# Side-chain replacements in a minibinder against MotB

The starting design is a 66-residue minibinder that sets one strand and one helix against Burkholderia flagellar motor protein MotB, possibly represented here by a single domain. All structures and binding outcomes below are computed, not measured.

Target sequence: MMATIGRTIAASVPGAYVQVVGYTDNVPAGAISRGNNQALSEARAREVARIFAAAGVPMQNISATGQGDADPLADNGTAPGRSRNRRVEVTVSN

Starting design: DDDEEERRMIVRFPNGLVIRATRTKKDGKVRFTVTFELPGNDDEAMKFIEEAVTEMARMLRAFANQ

The binder's third strand pairs with a target strand, making backbone hydrogen bonds from Phe32, Val34 and Phe36 to target Val92, Val90 and Val88. In the following loop, Leu38 rests against target Arg44 and Arg86. The helix lays Ile49, Val53, Met56 and Ala57 over a hydrophobic patch formed by target Ile5, Val48, Ile51 and Phe52.

Residues belong to the binder unless marked as the target's. Each candidate derives from the parent sequence, the best design so far, which changes only where stated.

## 1. L38Y, N41L, E50D, L60I

Once L38Y, N41L, E50D and L60I are introduced, the predicted interaction weakens. In the loop, Tyr38 adds contacts with target Arg87 and Val88, while residue 41 shifts from target Leu40 to Arg86. On the helix, the shorter Asp50 loses target Met2 and only grazes target Ile51; residue 60 remains in marginal contact. Lost helix packing may outweigh the loop's gains.

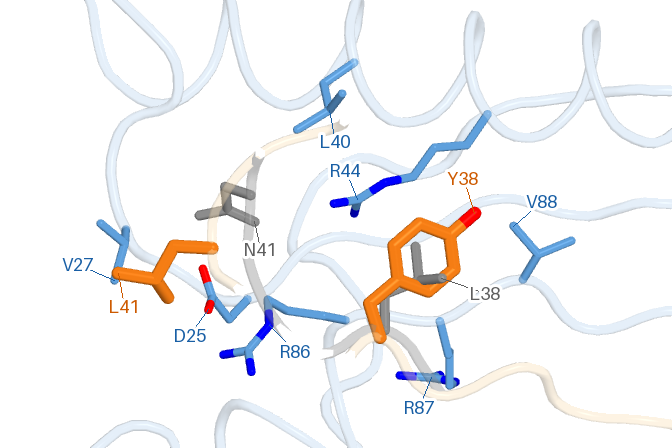
L38Y and N41L, with old side chains gray and new ones orange, near target Leu40, Arg44 and Arg86 in blue. Throughout, dashed lines are the polar contacts of just the one model drawn; the text counts only contacts that most of the models share.

## 2. F36Y, E50Q

For F36Y with E50Q, the computed binding verdict is unfavorable. Tyr36 preserves the strand pairing and adds packing against target Val88, but Gln50 loses target Ile51, and Phe32 loses target Ser12 and Val13. The new hydroxyl may be poorly suited to its nonpolar surroundings.

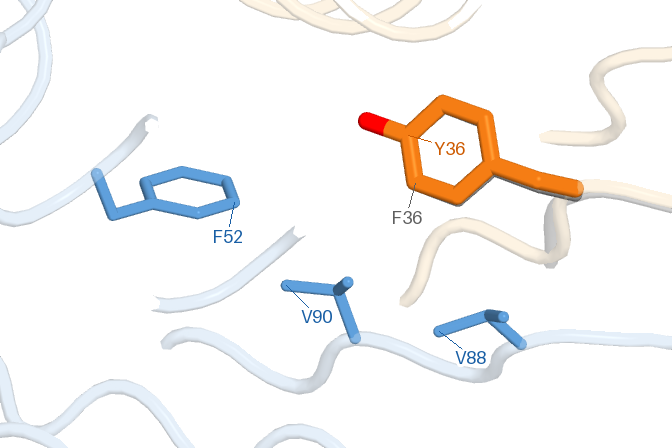
F36Y beside target Phe52, Val88 and Val90.

## 3. V34F, E55M

The V34F, E55M candidate is predicted to bind more tightly than the parent sequence and takes its place. Strand residue 34 retains its backbone bond to target Val90, and helix residue 55 makes no lasting target contact before or after. Leu60 now settles against target Ile9 and Ser12, while Arg31 and Phe32 lose some packing. The phenyl ring might adjust how strand and helix fit together, but direct contacts do not explain the gain.

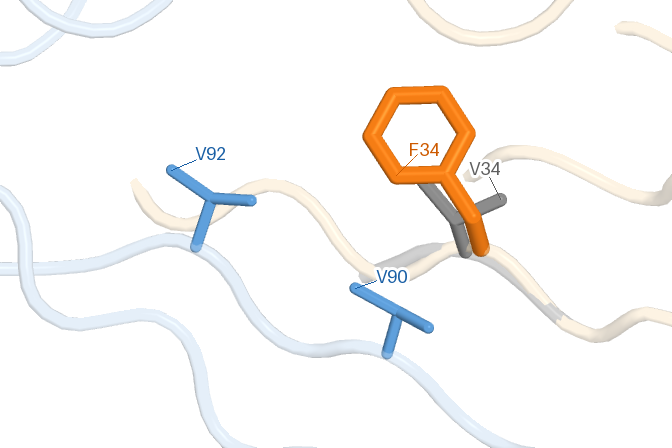
V34F beside target Val90 and Val92.

## 4. F34K, E37W

With F34K and E37W in the strand, the modelled interaction weakens sharply. The binder cannot be placed reliably, so its new contacts are unknown. Tryptophan cannot reproduce the salt bridge from Glu37 to target Arg84, and lysine brings a charge to a hydrophobic position. Either could be costly.

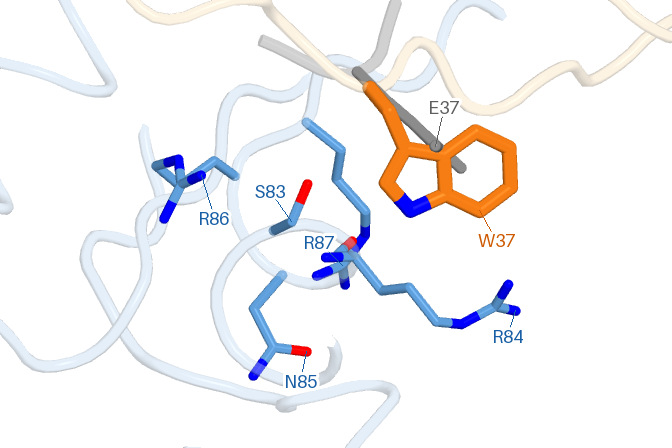
E37W near target Ser83, Arg84 and Arg87.

## 5. T54W, A64T

For T54W and A64T, the predicted effect on binding is neutral. On the helix, Thr54 only brushes target Ile5, whereas Trp54 covers target Met1, Thr4 and Ile5. Thr64 keeps alanine's contact with target Ser12 and adds a hydrogen bond. These extra contacts bring no evident benefit.

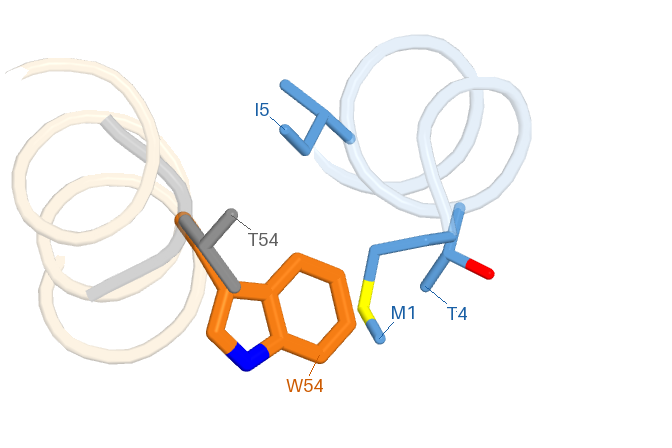
T54W beside target Met1, Thr4 and Ile5.

## 6. F34Y, L38Q

The F34Y, L38Q candidate is expected to bind far more loosely than the parent sequence. Tyr34 maintains the strand pairing, but polar Gln38 gives up leucine's packing against target Arg44 and Arg86. Pro39 and Gly40 also lose their backbone bonds to those arginines. Leucine may steady the loop by lying along the nonpolar part of an arginine side chain, though the Tyr34 hydroxyl could share the blame.

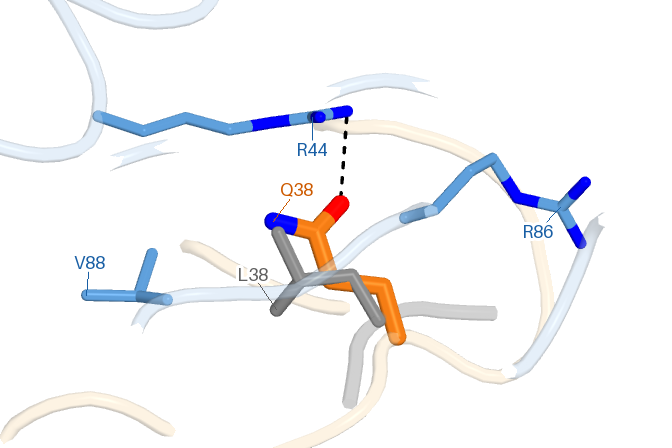
L38Q among target Arg44, Arg86 and Val88.

## 7. N41D, M56S

Once N41D and M56S are introduced, predicted binding stays about the same. Asp41 drops asparagine's contacts with target Asp25 and Leu40, and the small Ser56 scarcely reaches target Phe52 from the helix. The loop also loses backbone bonds, perhaps offset by a new salt bridge from Asp42 to target Arg44.

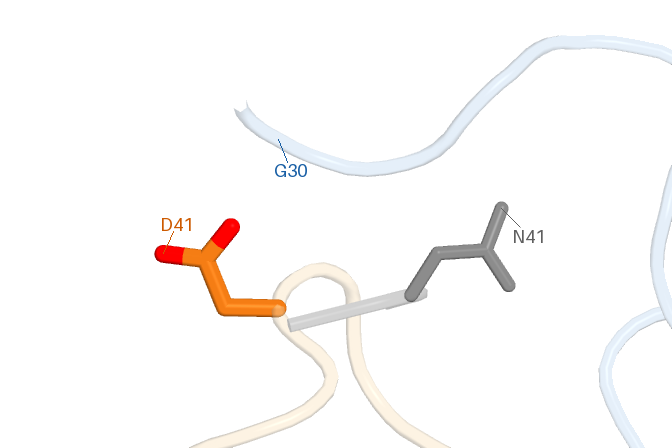
N41D near target Gly30, with the old binder overlaid on the new pose.

## 8. N41D, E50V

For N41D with E50V, the computed verdict is neutral. Asp41 again disengages, and Gly40 loses its bond to target Arg44. Val50 keeps the helix against target Ile51 and adds target Met2. Together with candidate 7, this suggests that the Asn41 contacts are dispensable.

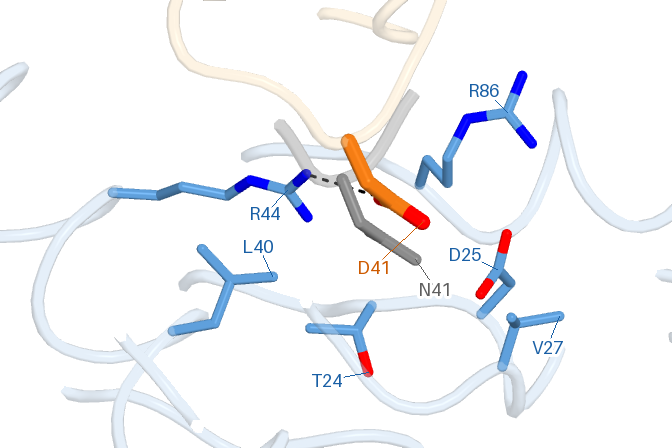
N41D near target Asp25, Leu40 and Arg44.

## 9. F32Y, G40E

The F32Y, G40E candidate is modelled as a tighter binder and becomes the parent sequence. On the strand, Tyr32 keeps phenylalanine's contacts with target Val13 and Val92. In the loop, Glu40 trades glycine's backbone bond to target Arg44 for packing against target Arg86, and Glu37 gains a hydrogen bond to target Ser83. An acid may suit this arginine-rich area despite nearby target Asp25, but neither replacement is tested alone.

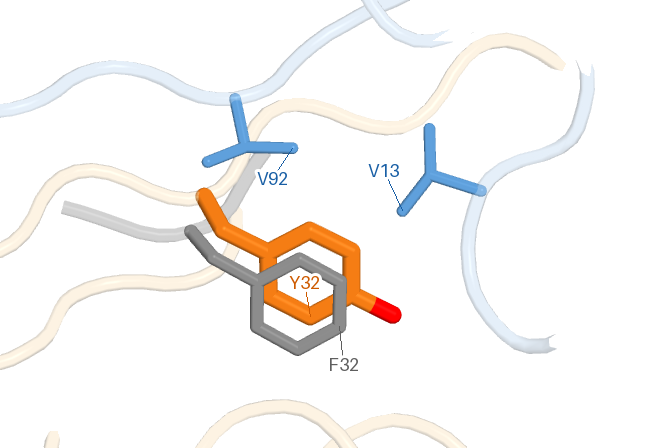
F32Y beside target Val13 and Val92.

## 10. F36A, E37I, P39D, A45F

Introducing F36A, E37I, P39D and A45F greatly weakens the predicted interaction. Ala36 keeps its backbone bond but no longer packs against target Val88, and Ile37 forfeits the salt bridge to target Arg84. Leu38 also loses target Arg44. New contacts from loop Asp39 to target Ser83, and from helix Phe45 to target Arg44 and Val88, apparently cannot compensate.

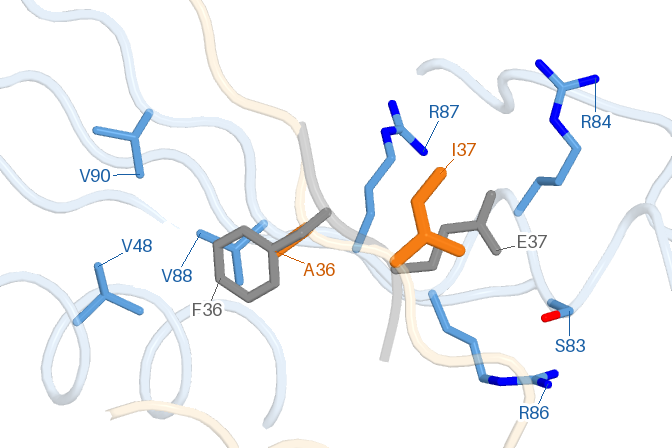
E37I and F36A near target Arg84, Val88 and Val90.

## 11. M46E, I49L

For the helix replacements M46E and I49L, the modelled binding verdict is neutral. Methionine's packing against target Glu47 gives way to a pairing of like charges. Leu49 retains target Glu47 and Val48 but loses target Arg44. Packing gained elsewhere, including Phe36 against target Val90, may balance these costs.

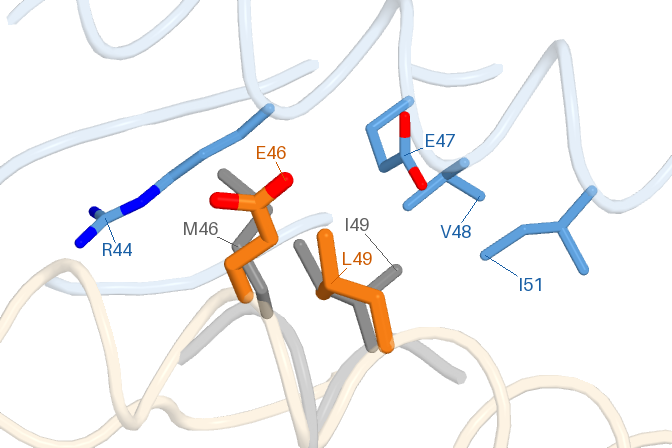
I49L and M46E beside target Arg44, Glu47 and Val48.

## 12. F36Y, L60Y

The F36Y, L60Y candidate is predicted to bind much more loosely than the parent sequence. Tyr36 keeps phenylalanine's contacts. On the helix, Tyr60 leaves target Ile9 and reaches target Val92, while Tyr32 loses target Val13, which suggests crowding by the larger ring. F36Y also appears in candidate 2, so its hydroxyl may contribute.

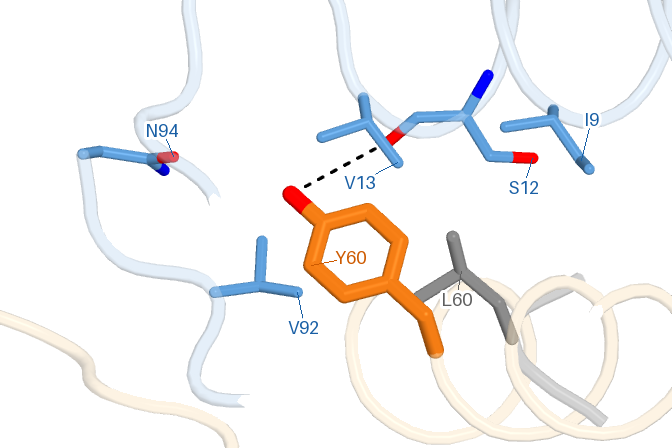
L60Y among target Ile9, Ser12, Val13 and Val92.

## 13. E40K, D42I, A45R, M46F

With E40K, D42I, A45R and M46F, the computed interaction is essentially unaltered. Lys40 still lies against target Arg86 despite their like charges, so an acid seems inessential there. On the helix, Ile42 loses the salt bridge to target Arg44, while Arg45 forms one with target Glu47, possibly an even exchange. Residue 46 moves from target Glu47 to Ile51.

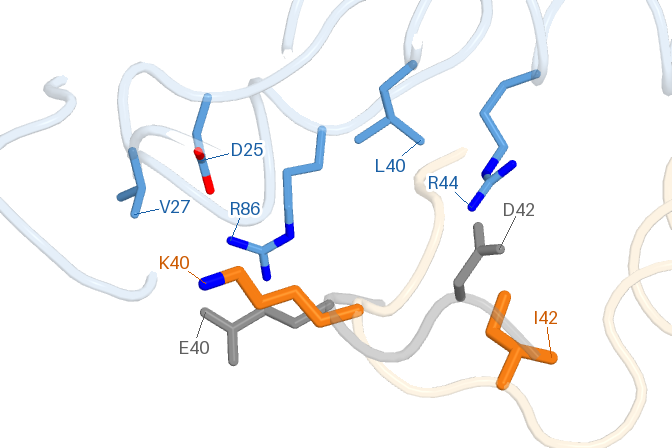
E40K and D42I near target Asp25, Arg44 and Arg86.

## 14. F34Y, F36I, L38G, D42M

For F34Y, F36I, L38G and D42M together, the binding prediction is unfavorable. Backbone bonds survive at positions 34, 36 and 38, but Ile36 loses packing against target Val88, and Gly38 has no side chain to offer target Arg44. Met42 swaps a salt bridge for packing against target Arg44, Arg86 and Arg87. Backbone pairing appears to need side-chain support.

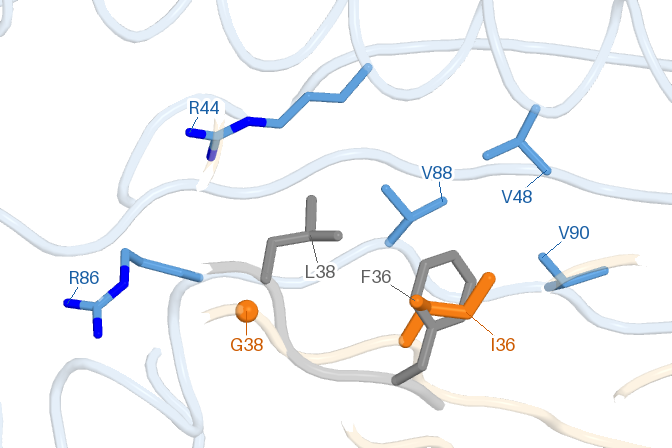
L38G and F36I near target Arg44, Arg86 and Val88.

## 15. D27G, K47A, F48A, I49L

The D27G, K47A, F48A, I49L candidate is expected to bind more tightly and becomes the parent sequence. Loop position 27 and helix positions 47 and 48 have no persistent target contact in either form, and Leu49 touches the same residues as isoleucine. Elsewhere, Phe36 regains target Val90 and Pro39 its bond to target Arg86, while Glu37 loses target Ser83. The benefit may come indirectly through the binder's fold; the contacts leave the cause open.

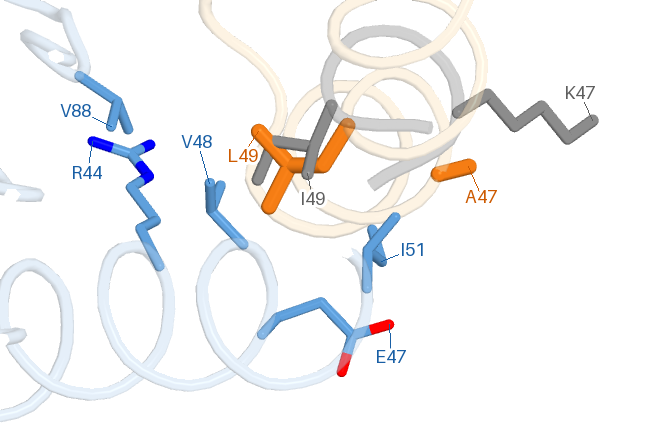
I49L and K47A near target Arg44, Glu47 and Val48.

## 16. L38F, E50Y, A57K, L60R

Once L38F, E50Y, A57K and L60R are introduced, predicted binding falls steeply. Phe38 widens the loop's contacts, but the binder shifts. Helix positions 50, 57 and 60 abandon target Met2, Ile5, Ile9 and Ser12, with Lys57 and Arg60 meeting target Ala54 and Gly56 instead. Long, charged side chains probably fit poorly on the original, largely nonpolar patch.

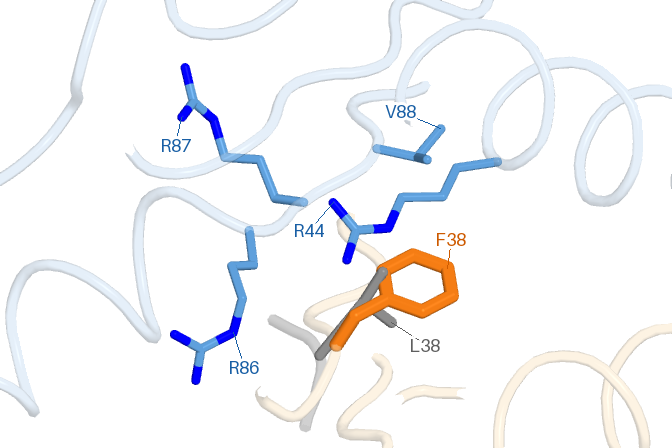
L38F among target Arg44, Arg86, Arg87 and Val88.

## The resulting design

Candidate 15 is the best overall, with a confidently modelled interface and far better predicted binding than the start. It carries D27G, F32Y, V34F, G40E, K47A, F48A, I49L and E55M.

Final sequence: DDDEEERRMIVRFPNGLVIRATRTKKGGKVRYTFTFELPENDDEAMAALEEAVTMMARMLRAFANQ

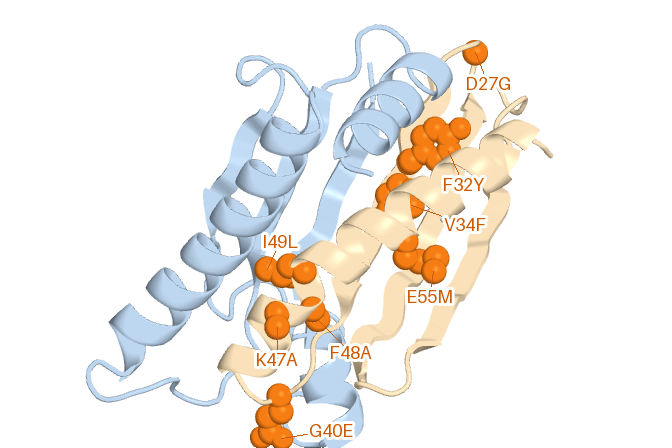
The final complex, with the target pale blue, the binder pale orange and side chains that differ from the start as orange spheres.

## What MotB wants from a binder

The predictions favor a strand paired with target Val88, Val90 and Val92, carrying phenylalanine at 34 and 36 and an aromatic residue at 32. Beside it, they favor Glu37 for its salt bridge to target Arg84, and Leu38 between target Arg44 and Arg86. The helix does best with nonpolar side chains on the hydrophobic patch: leucine or isoleucine at 49, plus Val53, Ala57 and Leu60. Positions 40 to 42 and 46 accept more varied chemistry.

Because replacements always come in groups, each preference is an inference. Still, every candidate that alters Phe34, Phe36, Glu37, Leu38 or Leu60 has weaker predicted binding, even when it adds contacts. The predictions argue against tyrosine at 34 or 36, smaller side chains at 36 or 38, aromatic or polar ones at 38 or 60, and positive charge at 34, 57 or 60.